Substitutions in a nanobody against a Hafniaceae DUF551 protein

The target was a DUF551 domain-containing protein from Hafniaceae. Its site combined short stretches of strand with loops bearing acidic, hydrophobic and proline residues.

Target sequence: MEIVMTSREGWIKCSERMPEVDGGYLCWDGRYVSTYLFLFGSWQANRLLAQIITHWQPLPEPPTGEQ

Starting nanobody (VHH): EVQLLESGGGLVQAGDSLRLSCAASGRTLSNYAVGWFRQAPGKEREFVAAILVSTGDTYYADSVKGRFTISRDNAKNTVYLQMNSLKPEDTAIYYCAAARLAFSYGEDYRKKELYWGQGTQVTVSS

Here is the predicted structure of the unmutated complex.
Amino acid sequence: MEIVMTSREGWIKCSERMPEVDGGYLCWDGRYVSTYLFLFGSWQANRLLAQIITHWQPLPEPPTGEQ
Amino acid sequence: EVQLLESGGGLVQAGDSLRLSCAASGRTLSNYAVGWFRQAPGKEREFVAAILVSTGDTYYADSVKGRFTISRDNAKNTVYLQMNSLKPEDTAIYYCAAARLAFSYGEDYRKKELYWGQGTQVTVSS
């Protein structure tokens, strides 16, 4: 489970536009914020989850400093 | 920039196998996904298979699962599509595509980088 604090202004509706760049995104499915890959025009999630993803945003930059 | 060169197409009989190659030049594809698409006459282009070059994770259309296998050879900067148990319905021009991926530790989400090959014909006769 990933828990990310984001502003409402950071979320983009799938109904308005989909990502233009393939890669990893934060996604809202109505219950959880999770990460999914957007690849070649579709979310790489199981079929049911892909249908209910309604919002997305780019992943945040990593923290500064090494692990 | 990346240039993609498909090869390996041809005319075969149903039940035969073919191996397609997608050789990349210009850059290594470590941050890319490479996919295969196909387009039969009078139909829309459809997704076939994809591989994430860095991780080796693979994705397949339902119509080809169990028959096709996508793989990579990073030393040759090449991705392969092994097509087994071919059917006449697999007849199409096959295209490879490479898309740069953006991740949480990755680069700029602003710039789409998507490259297409010229295509290779696969014809499966019954």
């Amino acid at each position: 489970m990933e828990i990310v604090m984001t502003s409402r202004e950071g979320w983009i509706k799938c109904s308005e536009r989909m990502p233009e760049v393939d890669g990893g995104y934060l996604c809202w499915d109505g219950r959880y914020v999770s990460t999914y890959l957007f690849l070649f025009g579709s979310w790489q999630a199981n079929r049911l989850l892909a249908q209910i993803i309604t919002h997305w945003q780019p992943l945040p930059e990593p923290p500064t400093g090494e692990q | 920039e990346v240039q993609l060169l498909e090869s390996g197409g041809g005319l075969v009989q149903a039940g035969d196998s073919l191996r397609l190659s997608c050789a990349a030049s210009g850059r290594t594809l470590s941050n890319y996904a490479v996919g295969w698409f196909r387009q039969a006459p009078g139909k829309e282009r459809e997704f076939v298979a994809a591989i994430l070059v860095s991780t080796g994770d693979t994705y397949y259309a339902d119509s080809v699962k169990g028959r096709f296998t996508i793989s990579r050879d990073n030393a040759k900067n090449t991705v392969y599509l092994q097509m087994n148990s071919l059917k006449p319905e697999d007849t199409a021009i096959y295209y490879c595509a490479a898309a740069r991926l953006a991740f949480s530790y990755g680069e700029d989400y602003r710039k789409k980088e998507l490259y297409w090959g010229q295509g290779t014909q696969v014809t499966v006769s019954s």

All structures and binding effects described here were predicted by computation, and none was measured in a laboratory. Numbering runs sequentially along each chain, not by an antibody scheme, and residues belong to the nanobody unless labelled as the target's.

In the starting design, the first lead, framework Phe37 joined Ala50, Ala97 and Ala99 around target Phe40. Of the three binding loops, CDR1 placed Ala33 against target Leu39, while CDR2 set Leu52 and Tyr59 against target Leu37. CDR3 ran along target Asp22 to Tyr25 and reached across to target Pro58 to Pro62.

Mutant 1. The CDR3 pair p.Leu101Arg + p.Tyr109Met scored far below the starting design. Leu101 had rested on target Asp22 and Gly23, while Tyr109 had hydrogen-bonded to the backbone of target Gly24 and Leu59. Methionine lacks the hydroxyl for those bonds, and arginine adds length and charge. The mutant could not be placed reliably on the target, so neither explanation could be checked.

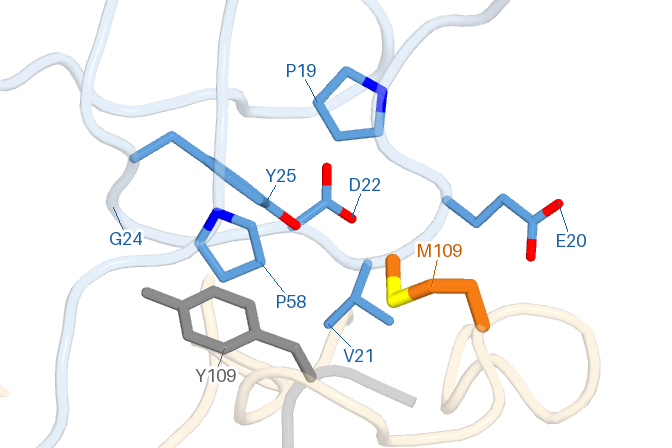
Position 109 in p.Tyr109Met, overlaid on the earlier pose, with the old side chain gray, the new one orange and target residues including Gly24, Tyr25 and Pro58 blue. The close-ups each come from a single predicted structure, whose polar contacts are dashed; the discussion ignores those that don't recur across predictions.

Mutant 2. With p.Gly35Tyr + p.Ala97Leu + p.Leu101Ser, predicted affinity decreased. Ala97 had lain against target Phe40, with CDR1 Gly35 just within reach, so larger side chains may have crowded that ring. Serine also offered less nonpolar surface to target Asp22 and Gly23. No dependable binding geometry emerged to separate these possibilities.

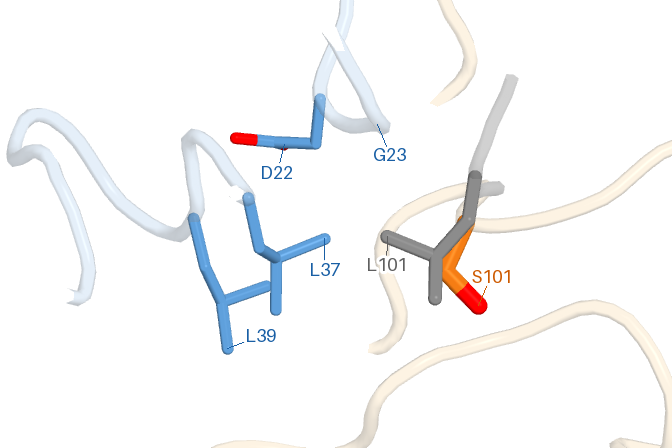
The p.Leu101Ser substitution on the earlier pose, with target Asp22, Gly23, Leu37 and Leu39.

Mutant 3. The combination p.Val34Ser + p.Leu52Gly + p.Phe103Leu was much less likely to bind, by the model. Leu52 and Phe103 had both covered target Leu37, whereas Val34 had only grazed target Phe40. Thinning this hydrophobic cover was a plausible cause, although the mutant's position on the target remained uncertain.

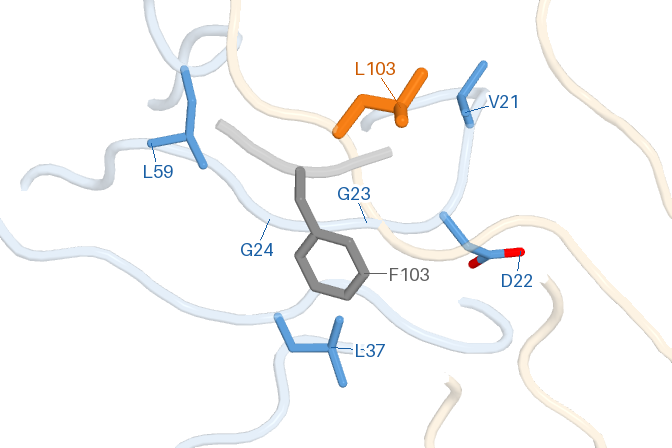
The p.Phe103Leu substitution on the earlier pose, near target Gly23, Gly24 and Leu37.

Mutant 4. Predicted affinity was about unchanged by p.Tyr109Leu + p.Arg110Asp, and the starting design remained the current lead. Leu109 still met target Pro58 but lost the tyrosine's hydrogen bonds, and Ala99 and Leu101 lost contact with target Asp22 and Gly23, respectively. Position 110 stayed peripheral, near target Val21. Tyr109 thus seemed more replaceable than its contacts implied.

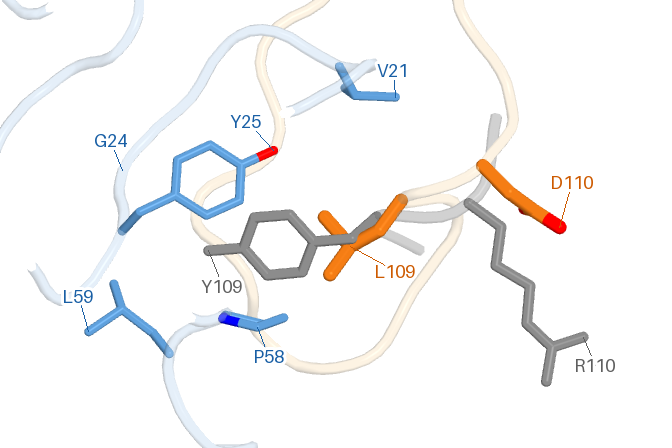
The p.Tyr109Leu + p.Arg110Asp pair with target Val21, Gly24, Tyr25, Pro58 and Leu59.

Mutant 5. The pair p.Ser104Tyr + p.Arg110Tyr came out roughly level in the prediction and was not kept. Ser104 had skimmed target Leu59 to Pro62, and its replacement settled against target Pro62, while Tyr110 only brushed target Val21. Aromatic rings often sit well on proline, but this added contact brought no evident net gain.

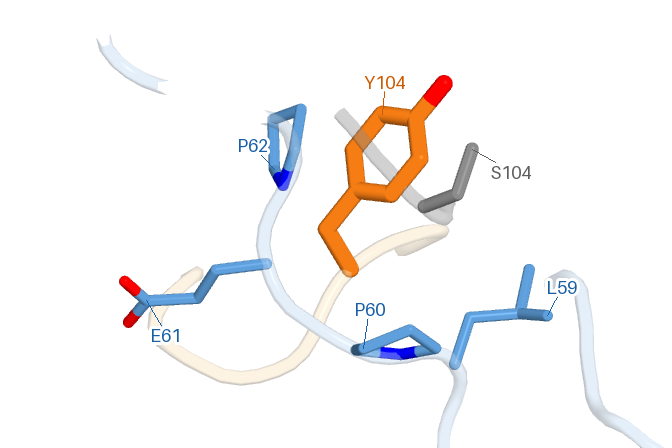
The p.Ser104Tyr substitution beside target Leu59 to Pro62.

Mutant 6. Together, p.Ala50Lys + p.Ser104Val were predicted to destabilize the complex greatly. Ala50 in CDR2 had touched target Phe40, where a long, charged lysine would probably be hard to bury. That made it a likelier cause than the peripheral valine, though neither was tested alone and the model found no convincing arrangement.

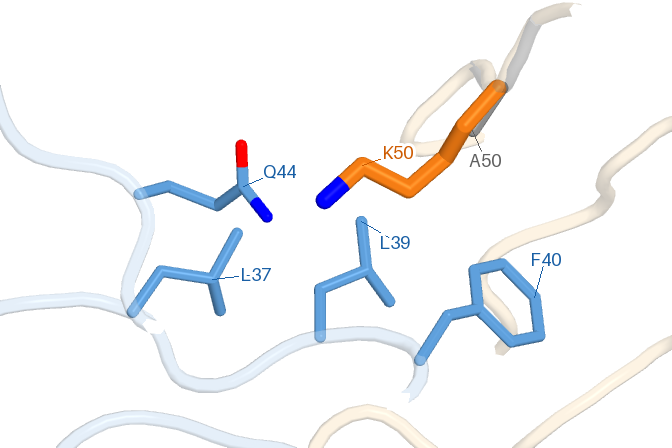
The p.Ala50Lys substitution on the earlier pose, with target Leu37, Leu39, Phe40 and Gln44.

Mutant 7. The design carrying p.Leu52Met + p.Ala102Arg scored below the current lead. Leu52 had contacted target Leu37, and Ala102 had formed backbone-to-backbone hydrogen bonds with target Asp22 and Gly24. Arginine retains the same backbone groups, but its bulk may have hindered so close an approach. The new contacts were too uncertain to interpret.

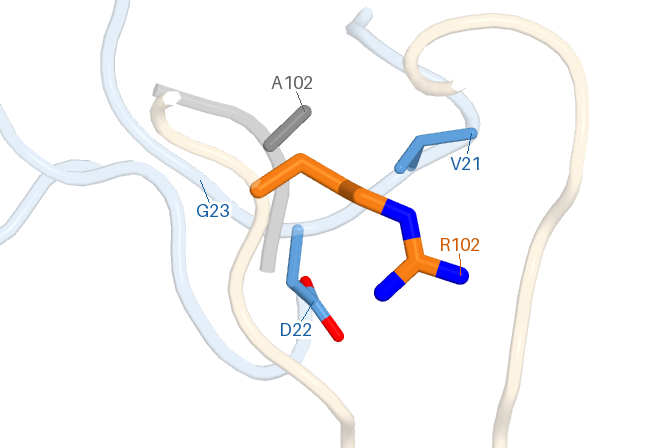
The p.Ala102Arg substitution with target Val21, Asp22 and Gly23.

Mutant 8. With p.Leu52Phe + p.Tyr105Phe, the nanobody came out behind in the prediction. Position 105, previously against target Pro62, lost only a hydroxyl, while position 52 acquired a rigid ring that may have fitted poorly beside target Leu37. Without a trustworthy model of the complex, either could have been responsible.

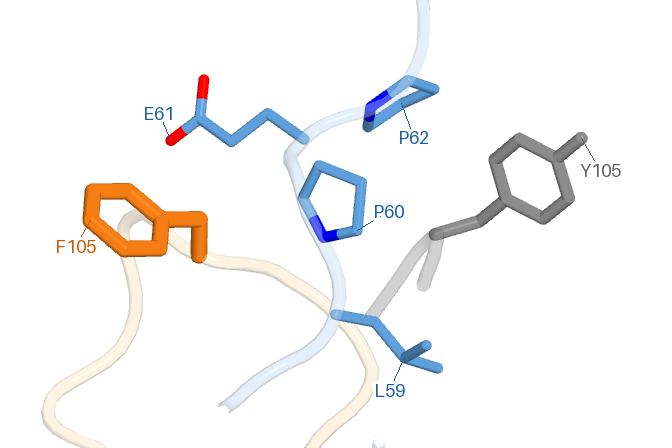
The p.Tyr105Phe substitution on the earlier pose, alongside target Leu59 to Pro62.

Mutant 9. The pair p.Tyr109Leu + p.Leu114Glu scored about the same as the current lead and was set aside. Leu114 had been at the fringe of target Phe40, and neither new residue held a lasting contact. The nanobody shifted, parting Leu101 from target Gly23 and Tyr105 from target Pro62. The contacts did not explain why this cost so little.

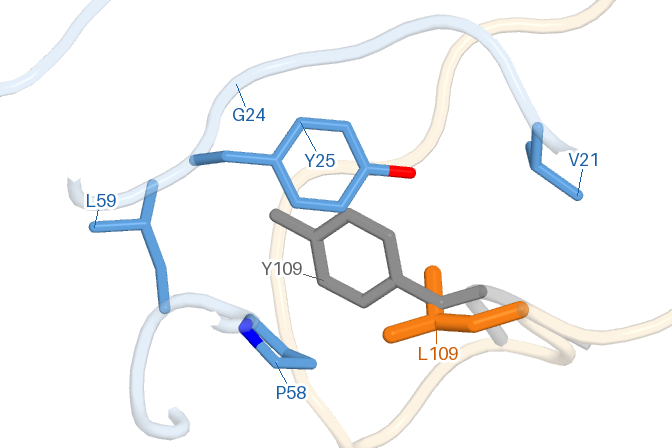
The p.Tyr109Leu substitution with target Gly24, Tyr25, Pro58 and Leu59.

Mutant 10. Predicted affinity decreased sharply with p.Ala33Met + p.Tyr109Met. No reliable placement emerged, but Ala33 had sat against target Leu39, where methionine may have been too large. Met109 had now appeared in two steep declines, both times with another substitution. Since leucine was tolerated there, losing the tyrosine's hydrogen bonds seemed an insufficient explanation.

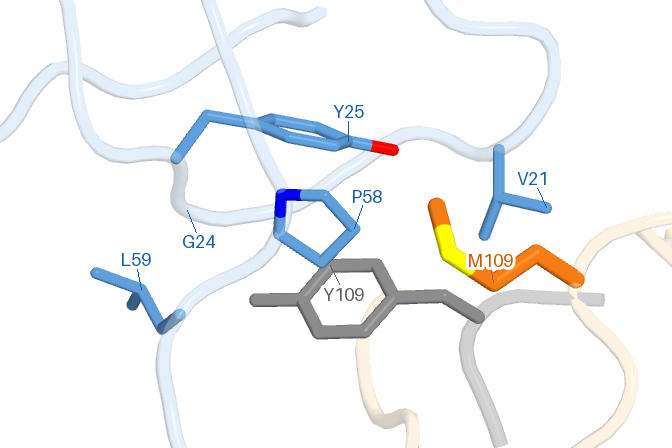
The p.Tyr109Met substitution on the earlier pose, near target Gly24, Tyr25, Pro58 and Leu59.

Mutant 11. The combination p.Gly35Arg + p.Leu114Phe was less likely to bind, by the model. Both original residues had lightly touched target Phe40, and the new geometry was unresolved. As in mutant 2, a large residue replaced Gly35, suggesting, without proving, that space there was limited.

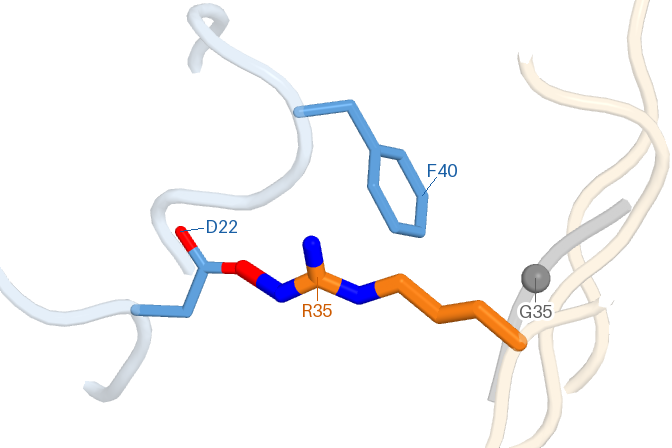
The p.Gly35Arg substitution with target Asp22 and Phe40.

Mutant 12. Introducing p.Ser104Ala + p.Lys112Arg left predicted affinity essentially unchanged. Ala104 made firmer contact with target Leu59 than serine had, and Tyr109 also leaned on that residue. Arg112 kept the lysine's charge and its marginal approach to target Glu20 and Val21. The starting design remained the current lead.

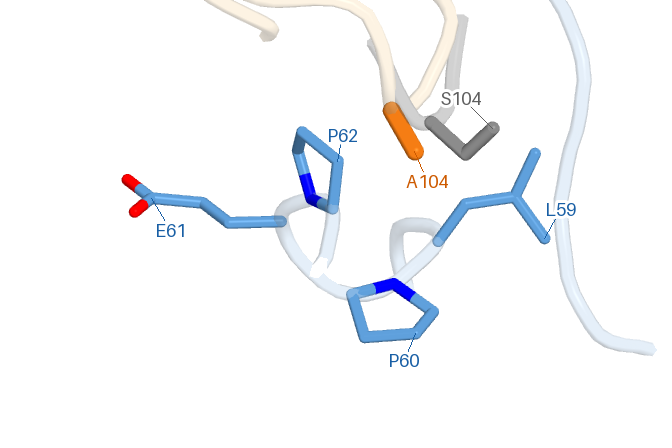
The p.Ser104Ala substitution next to target Leu59 to Pro62.

Mutant 13. The pair p.Ala99Thr + p.Ser104His was predicted to stabilize the complex and became the current lead. Thr99 preserved alanine's contacts with target Asp22 and Phe40 and added a hydrogen bond to the aspartate. Threonine, with both a hydroxyl and a methyl group, plausibly suited a spot between an acid and an aromatic ring. His104 lay against target Glu61 and Pro62. Tyr105 moved from target Pro62 to Pro58 and gained a backbone hydrogen bond with target Leu59 as Tyr109 lost its own. The gain could not be assigned to either substitution alone.

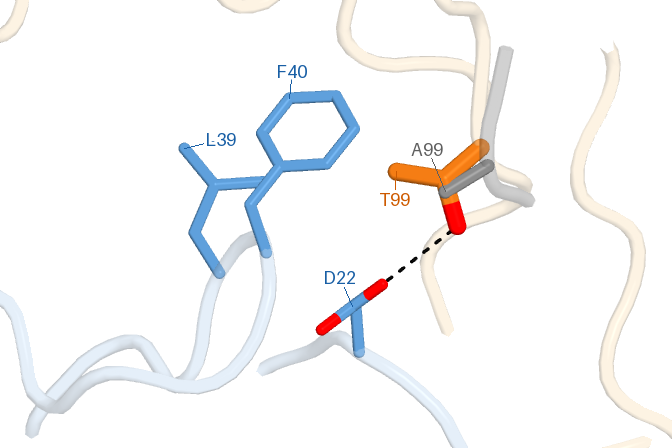
The p.Ala99Thr substitution with target Asp22, Leu39 and Phe40.

Mutant 14. Adding p.Val34Ile + p.Gly106Ser increased predicted affinity over mutant 13, and both were carried forward. Gly106 had scarcely reached target Glu61, whereas serine rested against it and hydrogen-bonded through both backbone and side chain. Ile34, like valine, only grazed target Phe40, but framework Phe47 now engaged that ring. Tyr105 returned to target Pro62, Tyr109 took back the bond to target Leu59, and Phe103 lost contact with target Gly23. Serine offered the more direct explanation, though isoleucine may have helped indirectly.

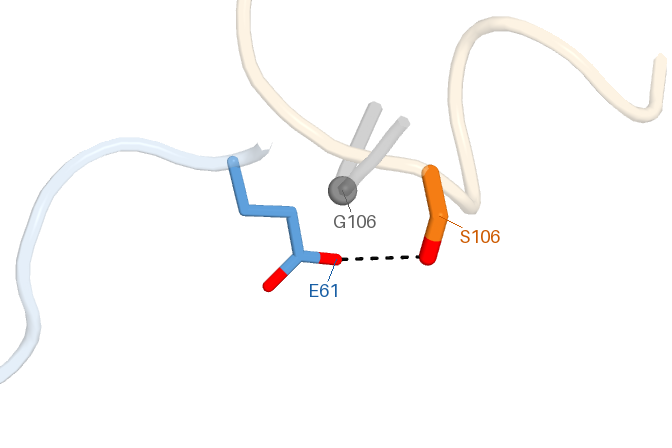
The p.Gly106Ser substitution beside target Glu61.

Mutant 15. With p.Val53Trp + p.His104Ser + p.Tyr105Pro, the design came out ahead of mutant 14 in the prediction and became the current lead. Pro105 lay on target Pro60 and Glu61, whereas tyrosine had met target Pro62, and its constrained backbone may have steadied CDR3. Position 104 reverted to a lightly touching serine, so histidine was dispensable in this setting. Trp53, like valine, made no persistent contact. Nearby, Leu52 gained target Leu39 and Phe103 regained target Gly23, while Ser106 gave up its side-chain bond to target Glu61. The individual contributions remained unresolved.

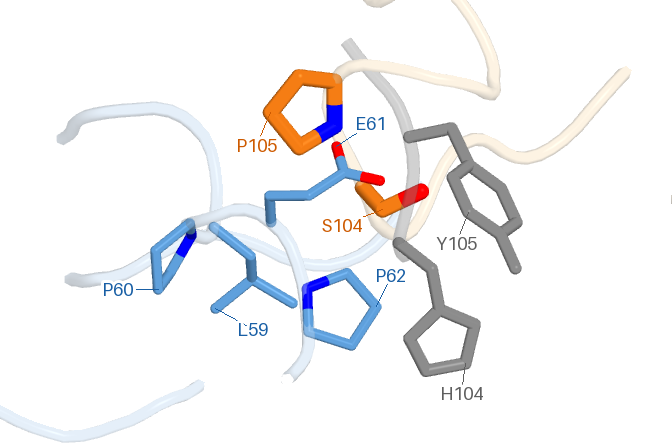
The p.His104Ser + p.Tyr105Pro substitutions with target Leu59 to Pro62.

Mutant 16. The pair p.Tyr59His + p.Asp108Asn scored below mutant 15. His59 retained contact with target Leu37, Leu39 and Gln44 and added a hydrogen bond to the glutamine, while Asn108 remained peripheral. Phe103 and Pro105 reached target Leu59, and Ser106 recovered its side-chain bond. However, Leu52 lost target Leu39, and Tyr109 lost its bond to target Gly24 and its contact with target Tyr25. Extra hydrogen bonds did not ensure a gain, and these mixed changes identified no single cause.

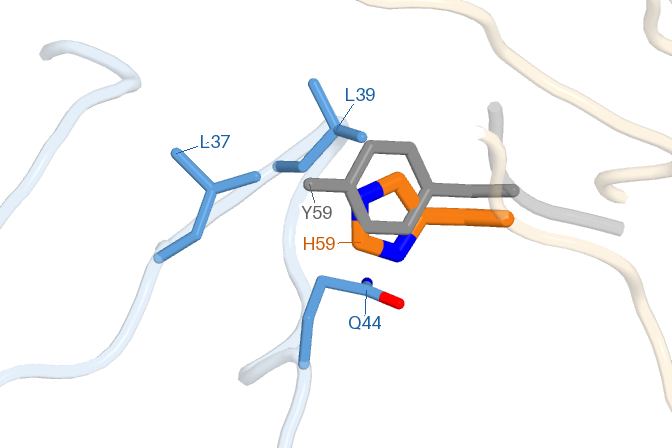
The p.Tyr59His substitution with target Leu37, Leu39 and Gln44.

Mutant 17. The combination p.Ser104Gly + p.Arg110Phe + p.Lys112Arg came out far behind the current lead in the prediction. All three positions had been marginal contacts. Phe110 lost the arginine's faint touch on target Val21, and Leu52 lost target Leu39, which hardly explained so large a drop. Because Arg112 and other residues at 110 had been tolerated earlier, added loop flexibility from glycine was a reasonable but untested suspicion.

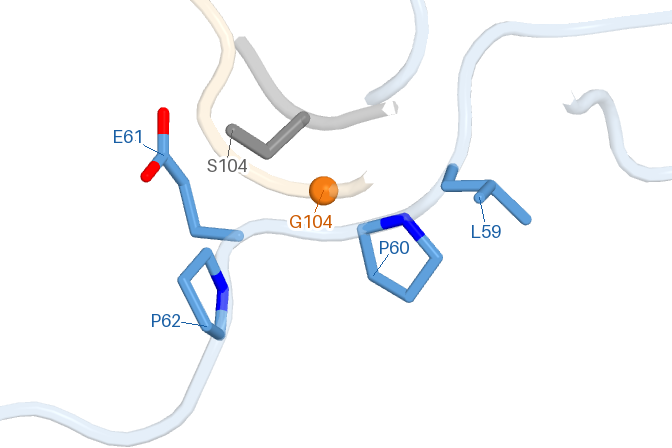
The p.Ser104Gly substitution alongside target Leu59 to Pro62.

The best design was mutant 15, which differed from the start by p.Val34Ile + p.Val53Trp + p.Ala99Thr + p.Tyr105Pro + p.Gly106Ser. It scored far above the starting nanobody, and its interface was predicted with moderate confidence.

Final sequence: EVQLLESGGGLVQAGDSLRLSCAASGRTLSNYAIGWFRQAPGKEREFVAAILWSTGDTYYADSVKGRFTISRDNAKNTVYLQMNSLKPEDTAIYYCAATRLAFSPSEDYRKKELYWGQGTQVTVSS

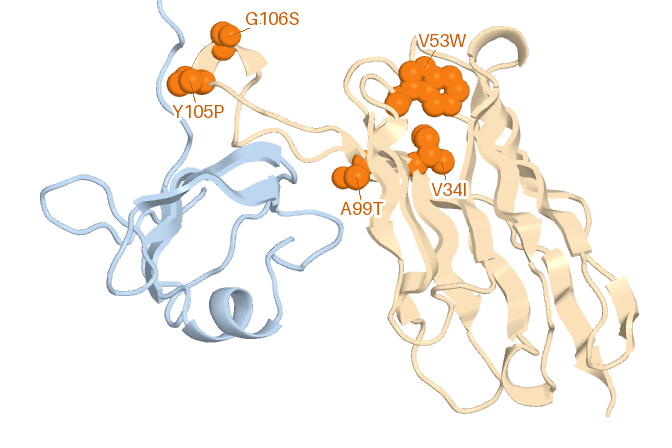
The final complex, with the target pale blue, the nanobody pale orange and side chains differing from the start as orange spheres.

Overall, the predictions favored a nonpolar pocket for target Phe40, with aromatic Phe37 and Phe47 and small Ala50 and Ala97. They also favored hydrophobic cover for target Leu37 from Leu52, Tyr59 and Phe103. Along target Asp22 to Gly24, the preferred arrangement was a small hydrogen-bonding threonine at 99, leucine at 101 and a compact Ala102 pairing through its backbone. Against target Pro60 and Glu61, it was proline at 105 followed by serine at 106. Tyr109 bridged target Gly24 and Leu59, although leucine was tolerated there in the starting background.

The predictions disfavored designs with bulky or charged residues at 33, 35, 50, 97 or 102, replacements for Leu52, Tyr59, Leu101 or Phe103, methionine at 109, or glycine at 104. Every mutant combined substitutions, so each of these single-position preferences remained an inference.